Client: The target is a bacterial protease inhibitor I42 family protein: MIDICLGERIRIRLPENATTGYRWAIDHVDQTLIETITTEPHYPSNAVGSGGEVEFIFQSKKIGSGEIALKHWRHWEGDSSITQRFLLHFNVRS

The starting nanobody is: DVQLQASGGGSVQAGGSLRLSCVASQNIFYTFVAGWYRQVPGSQRERVALIYIGVINYAGSVEGRFTISRDNAKNSIYLQMNNLKPEDSAVYYCRAVREDEYWGQGTQVTVSS

Computed backbone of the complex, before any changes:
């Protein structure tokens, strides 16, 4: 559980090796409370085959409590391919 | 029992940079919500940045200028402060919290115009 102020951003950085075909994706977010701003991979230039990370950026737009759920999968293989889940509970306050 | 030790403060001209360090006496930054706070005399401490696992948040006034990071092998968190402004002048404290709450001693940051 984290507390943030209205208008502030939540940045979530997760390990990801793009060469495996597995990607982090949004499973569920409380769209009334937060807005997805961007998803950007961050790969070290010298880390061929070793991977990097991805960053999800959300911006709070309404006071309240909610959650962000992310999943690590190959989208073409569906939910049976999920290898990891990430869940964050958050409060937005003034 | 657990001690946090902050360092890296100092005096710098506006537009300059400083890097703060906070070292824990035990390996606590893996699972604690860790962060940096600052206080100007007569005011409450305000959150500057937090880090929890892979989650990062910044106060709006420092977004884009400050970067929090964690090195679990060194039991440390850091605050890289770029493009410093006079309003960033304060005593900076590191904090770690789970069930218990720990604060470092302050380190003074003074930004002159």
């Amino acid at each position: 559980m984290i507390d943030i102020c209205l208008g502030e951003r939540i940045r979530i950085r997760l390990p990801e090796n793009a060469t495996t075909g597995y990607r982090w994706a949004i499973d569920h977010v409380d769209q009334t409370l937060i807005e997805t701003i961007t998803t950007e991979p961050h790969y070290p230039s010298n880390a061929v085959g070793s991977g990097g990370e991805v960053e999800f950026i959300f911006q709070s737009k309404k006071i309240g409590s909610g959650e962000i759920a992310l999943k690590h999968w190959r989208h073409w293989e569906g939910d049976s391919s999920i290898t990891q889940r990430f869940l964050l509970h958050f409060n937005v306050r003034s | 029992d657990v001690q946090l030790q902050a360092s890296g403060g100092g005096s710098v001209q506006a537009g300059g940079s400083l890097r703060l360090s906070c070292v824990a006496s035990q390996n606590i930054f893996y699972t604690f919500v860790a962060g940096w706070y600052r206080q100007v005399p007569g005011s409450q401490r305000e959150r500057v940045a937090l880090i929890y696992i892979g989650v990062i948040n910044y106060a709006g006034s420092v977004e884009g200028r400050f970067t929090i990071s964690r090195d679990n092998a060194k039991n440390s968190i850091y605050l890289q402060m770029n493009n410093l402004k006079p309003e960033d002048s304060a005593v900076y404290y590191c904090r770690a919290v789970r069930e218990d709450e720990y604060w470092g001693q302050g380190t003074q940051v003074t930004v002159s115009s």

Consultant: All structures and outcomes here are computed predictions, so real binding may differ.

Client: The first variant is L50I, numbering sequentially along the chain. Binder L50, in CDR2, grazes target D3. Would you rate it positive, negative or null for affinity?

Consultant: Null, most likely, by the prediction, so L50 stays. I50 rests against target I2, and the backbone of binder G60 gains a hydrogen bond to target E8, but these contacts bring no evident benefit.

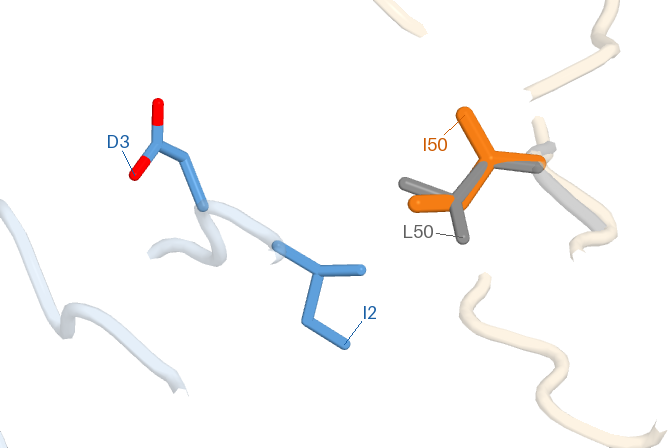
L50I near target I2 and D3, with the old side chain gray, the new one orange and target residues blue. These views use one predicted model apiece and draw its polar contacts as dashes; some don't hold up in repeat predictions, and the text doesn't count them.

Client: Binder A59, in CDR2, lightly touches target E8. If I order A59Y, should it bind better or worse than the parent sequence?

Consultant: Worse; predicted binding drops sharply. The variant has no reliable placement on the target. Tyrosine may be too bulky for a site that holds only a methyl group.

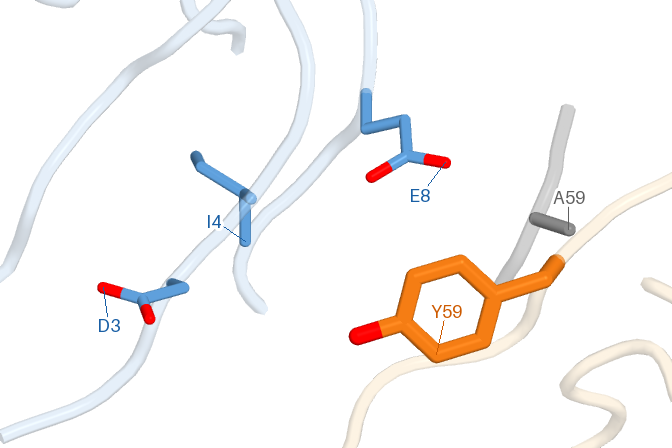
A59Y with target D3, I4 and E8.

Client: Y58, also in CDR2, skims target E8, R9 and R11. Tell me whether Y58E gains or loses affinity.

Consultant: It loses a great deal of predicted affinity, and its bound position is uncertain. Glutamate might seem suited to two arginines, but losing the ring, or bringing an acid near target E8, may outweigh that attraction.

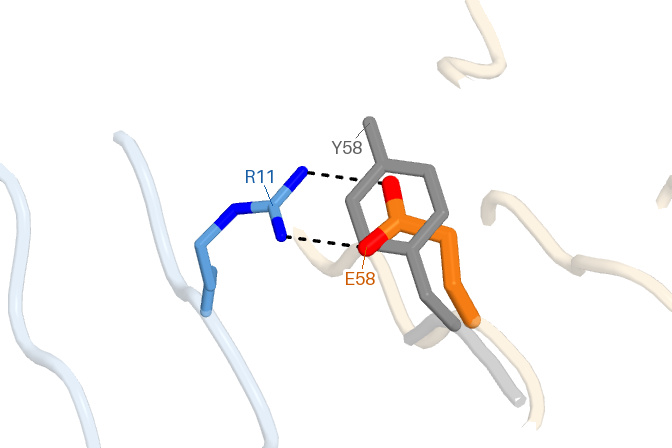
Y58E with target R11.

Client: V55 in CDR2 packs against target F86 and L88. Is V55H likely to harm binding?

Consultant: Yes, it is predicted to be very harmful, and no dependable complex emerges. Those hydrophobic target side chains probably suit compact, nonpolar valine better than a larger, polar ring.

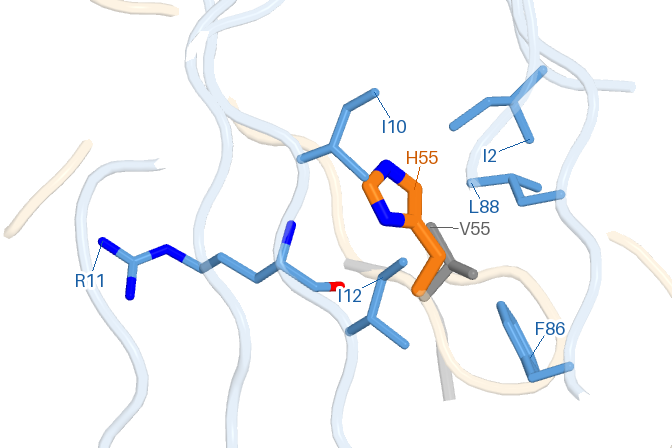
V55H overlaid on the parent pose, with target I10, I12, F86 and L88.

Client: In CDR2, Y52 brushes target I2, and A59 brushes target E8. How do you rate Y52D with A59Y?

Consultant: Strongly negative for predicted affinity, with no trustworthy pose. A59Y is already very damaging alone, so this says little about aspartate at 52.

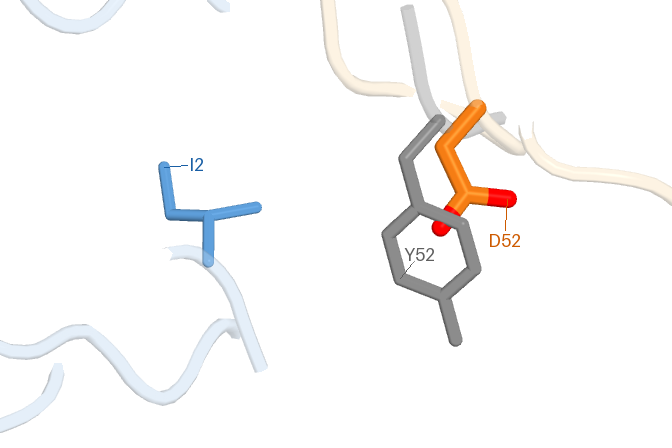
Y52D with target I2.

Client: V55E replaces the binder valine lying against target F86 and L88. Does it bind better or worse than the parent sequence?

Consultant: Much worse, in the prediction. Its contacts are too uncertain to read, but burying a charge against phenylalanine and leucine would likely cost hydration with nothing in return.

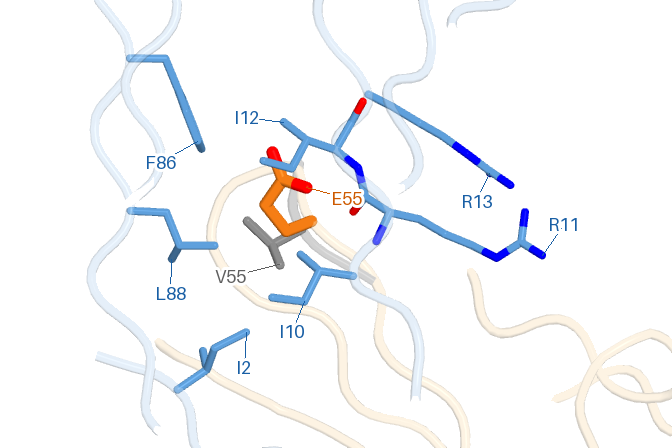
V55E overlaid on the parent pose, with target I12, R13, F86 and L88.

Client: Does Y58K, replacing the binder tyrosine that skims target E8, R9 and R11, gain or lose affinity?

Consultant: It is expected to lose heavily, and no clear binding mode appears. Lysine could be repelled by the arginines, but since both charges fare badly, loss of the ring is the simpler inference.

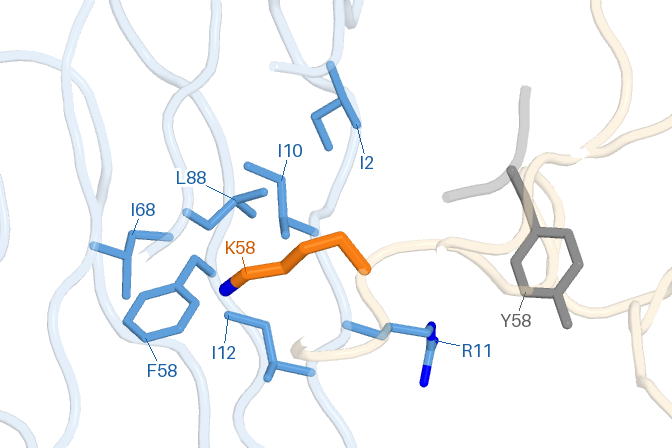
Y58K overlaid on the parent pose, with target I10, R11 and I12.

Client: Binder V55 meets target F86 and L88. N57, also in CDR2, lies against target I4 and hydrogen-bonds to target E8 and the R9 backbone. Is V55Y with N57S likely to be harmful?

Consultant: Yes, severely so for modelled binding, and the pose is unresolved. Tyrosine may crowd the hydrophobic patch, and serine may be too short for asparagine's hydrogen bonds. Either could be responsible.

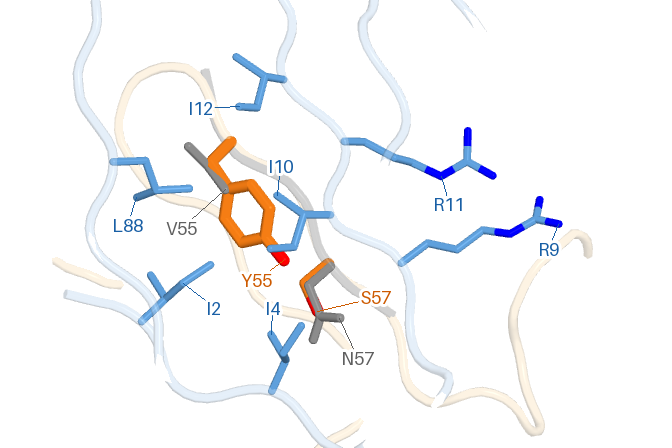
V55Y and N57S overlaid on the parent pose, with target I4, R9 and L88.

Client: In CDR2, G54 makes a backbone-to-backbone hydrogen bond with target R13. I56 makes one with target R11 and leans on both arginines. Rate G54P with I56T for affinity.

Consultant: Positive, by the prediction, and both substitutions enter the parent sequence. The backbone bonds persist, and P54 now nestles against target I12, L14 and F86, while T56 gives up the packing on the arginines. Proline plausibly covers hydrophobic surface that glycine leaves bare, and threonine keeps the beta branching that suits an extended backbone. Neither is tried alone, so the credit belongs to the pair.

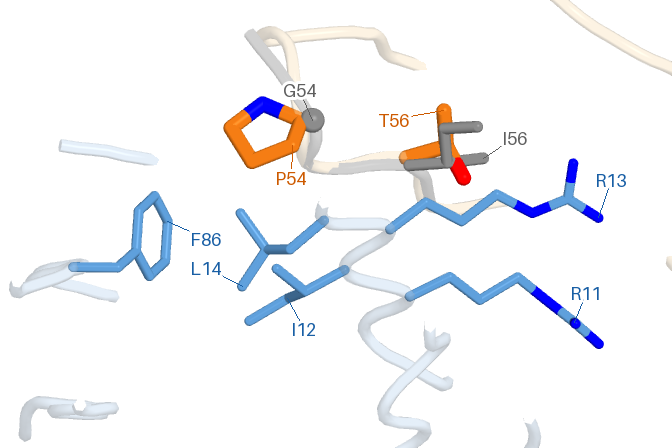
G54P and I56T with target R11, I12, R13, L14 and F86.

Client: Binder V55 still sits on target F86 and L88, and T56 pairs with the target R11 backbone. Does V55Y with T56E bind better or worse than the new parent sequence?

Consultant: Worse; computed binding falls steeply, leaving no credible pose. Both variants containing V55Y fare badly, which suggests crowding, though neither isolates it.

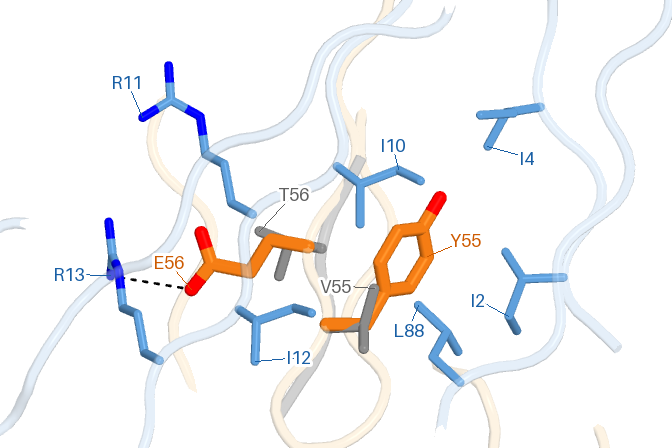
V55Y and T56E with target R11, I12, R13 and L88.

Client: Tell me whether V55D with T56D, at those same two contacts, gains or loses affinity.

Consultant: It loses much of its predicted affinity and cannot be placed reliably. Acids might seem to complement target R11 and R13, but aspartate at 55 probably meets the same hydrophobic mismatch as glutamate. The effect of T56D remains unknown.

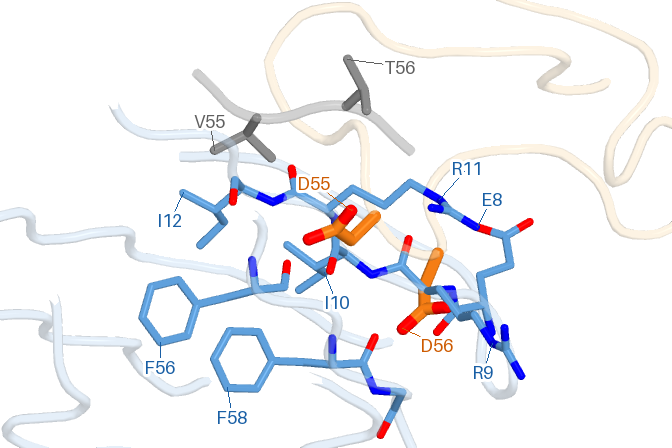
V55D and T56D overlaid on the parent pose, with target R9, I10, R11 and I12.

Client: Binder Y52 now rests on target I2, while Y58 grazes target E8, R9 and R11. Is Y52M with Y58H likely to be harmful?

Consultant: No, it is predicted to be beneficial, and both substitutions carry forward. M52 just reaches target L88, H58 brushes target E8 and R9, and binder framework residue E63 gains packing against target R9. Histidine keeps a flat aromatic ring, which may be why it is tolerated where glutamate and lysine are not. These modest contact changes don't show which substitution drives the gain.

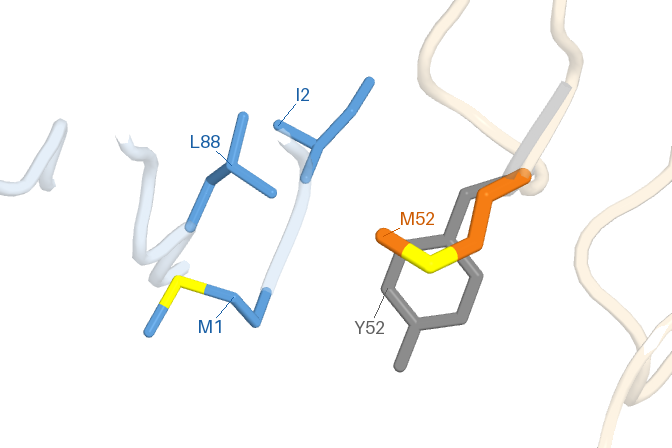
Y52M with target M1, I2 and L88.

Client: Binder A59 still has only a glancing contact with target E8. Is A59S positive, negative or null?

Consultant: Negative, with a large predicted loss of affinity. S59 touches target E8 just as lightly, so the contacts don't explain it. Given the tyrosine result, this site may need a side chain that is both small and nonpolar.

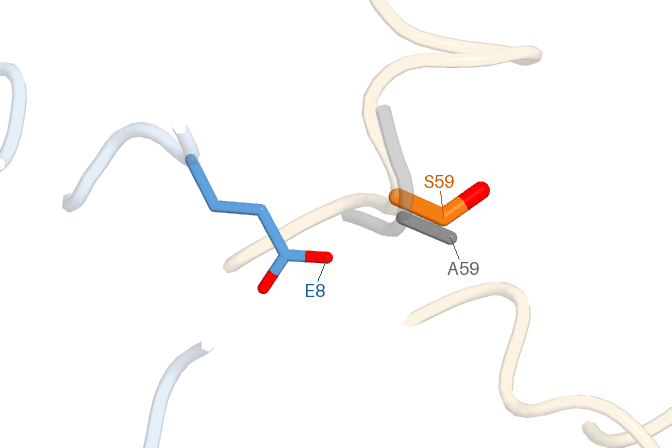
A59S with target E8.

Client: I'm considering M52V with P54M. Binder M52 grazes target L88, while P54 packs against target I12, L14 and F86 and bonds to the R13 backbone. Better or worse than the parent sequence?

Consultant: Far worse for expected binding. V52 has no lasting target contact. M54 keeps the backbone bond and the packing on target L14, but loses I12 and F86. Proline's compact, rigid ring may fit this patch better than a flexible chain, although M52V could contribute to the loss.

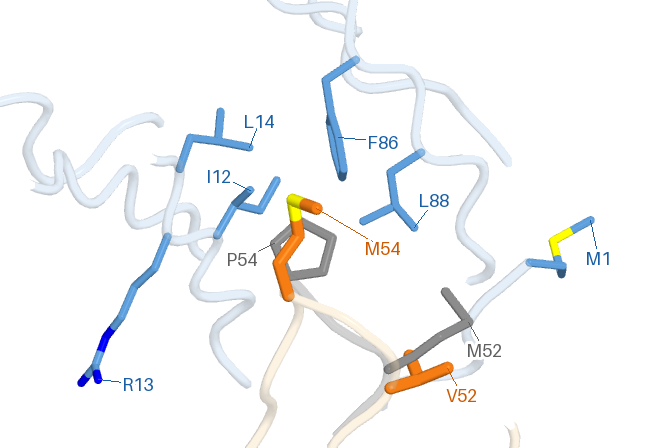
P54M and M52V with target M1, I12, R13, L14, F86 and L88.

Client: P54L replaces that same proline, and H58R replaces the binder histidine brushing target E8 and R9. Does the pair gain or lose affinity?

Consultant: It loses substantially in the prediction, with no convincing bound arrangement. Leucine lacks proline's backbone constraint, and arginine puts another charged chain at 58, so either substitution could be the cause.

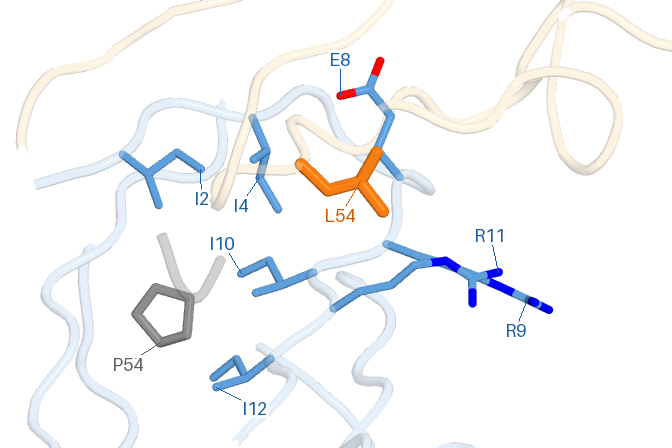
P54L overlaid on the parent pose, with target I10, R11 and I12.

Client: I53 in CDR2 makes no consistent contact with the target. Is I53G likely to harm binding?

Consultant: No, modelled binding improves, and G53 joins the parent sequence. It has no consistent contact either, but binder L50 now packs against target I2, and binder M52 against target M1. Glycine may let the loop bend more easily beside P54, bringing its neighbors onto the target's nonpolar first residues.

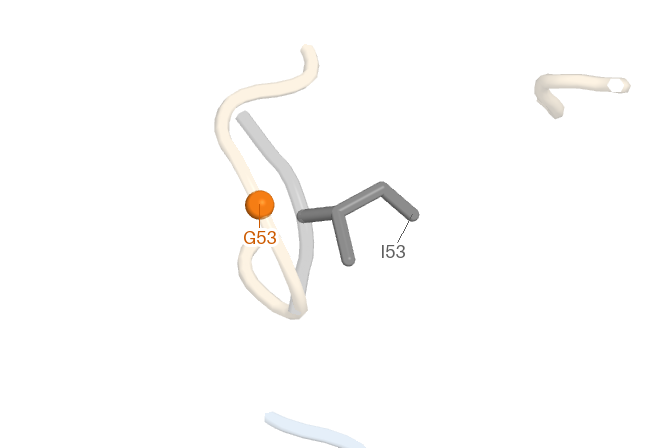
I53G, with no target residue close enough to be drawn.

Client: With binder M52 now lying against target M1, how do you rate M52H?

Consultant: Null, most likely, for predicted affinity, so M52 stays. H52 only skims target M1 and I2, which suggests that close packing at this position is dispensable.

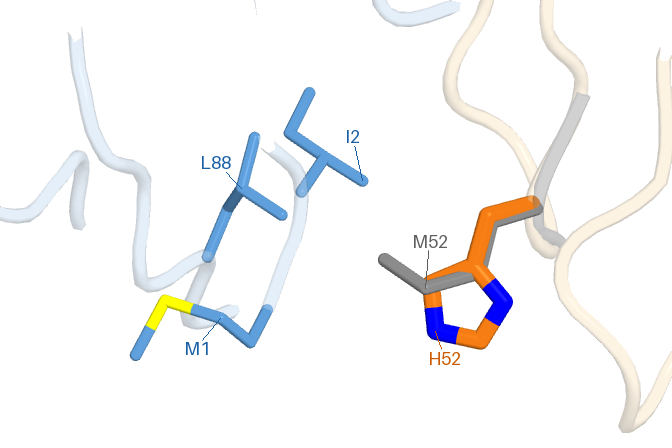
M52H with target M1, I2 and L88.

Client: V33 in CDR1 has no stable target contact, and binder H58 brushes target E8 and R9. Would V33I with H58Y bind better or worse than the parent sequence?

Consultant: Neither; it is computed to be about the same and isn't kept. I33 just reaches target M1, and Y58 packs against target R11. Binder M52 shifts from target M1 to I2, while binder L50 loses its packing on I2. The gains and losses may cancel.

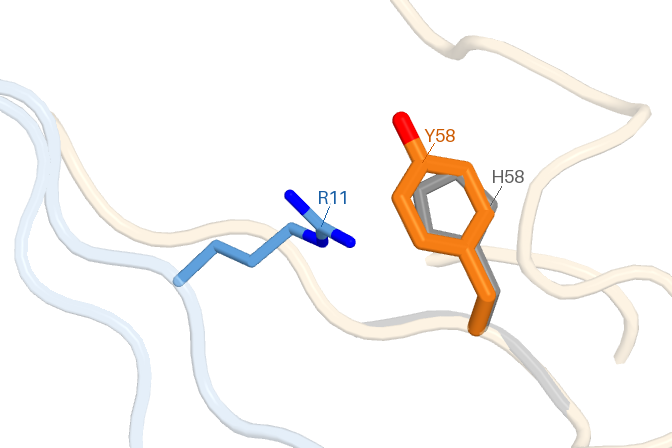
H58Y with target R11.

Client: Binder M52 rests on target M1, and H58 lightly meets target E8 and R9. Does M52H with H58Y gain or lose affinity?

Consultant: Neither; predicted affinity is essentially unchanged, and the parent sequence stands. H52 settles against target I2, and Y58 against target R11. Either ring appears acceptable at 58.

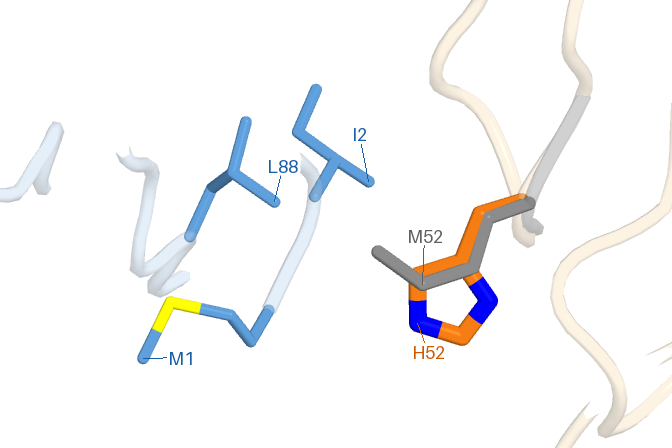
M52H with target M1, I2 and L88.

Client: Which design comes out best overall?

Consultant: The one carrying Y52M, I53G, G54P, I56T and Y58H, all in CDR2. It is predicted to bind far better than the starting nanobody, with a confidently modelled interface. Its sequence is: DVQLQASGGGSVQAGGSLRLSCVASQNIFYTFVAGWYRQVPGSQRERVALIMGPVTNHAGSVEGRFTISRDNAKNSIYLQMNNLKPEDSAVYYCRAVREDEYWGQGTQVTVSS

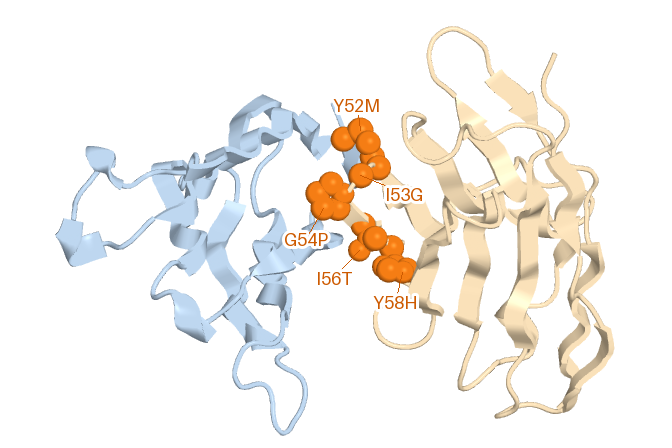
The whole final complex, with the target pale blue, the binder pale orange and side chains that differ from the start as orange spheres.

Client: What does this target want from a binder?

Consultant: The predictions favor a CDR2 that runs along a target strand, with backbone hydrogen bonds from binder 54 to target R13 and from binder 56 to target R11. Compact nonpolar side chains cover the adjoining hydrophobic patch: P54 on target I12, L14 and F86, and V55 on target F86 and L88. Threonine serves at 56 alongside that proline. Binder N57 packs against target I4 and uses its amide to bond to target E8 and the R9 backbone.

Framework residues R47 and E63 form salt bridges with target E8 and R11 respectively, although R47 also lies near the like charge of target R93. Neither is varied, so their importance is untested.

The predictions also favor glycine at binder 53, alanine at 59, and histidine or tyrosine at 58. Binder positions 50 and 52, facing target I2 and M1, allow some latitude: leucine or isoleucine at 50, methionine or histidine at 52. They argue against polar or charged residues at 55, glutamate or lysine at 58, and even a small polar addition at 59. Replacing P54 or N57, or putting tyrosine at 55, also looks risky, though that evidence comes only from paired substitutions.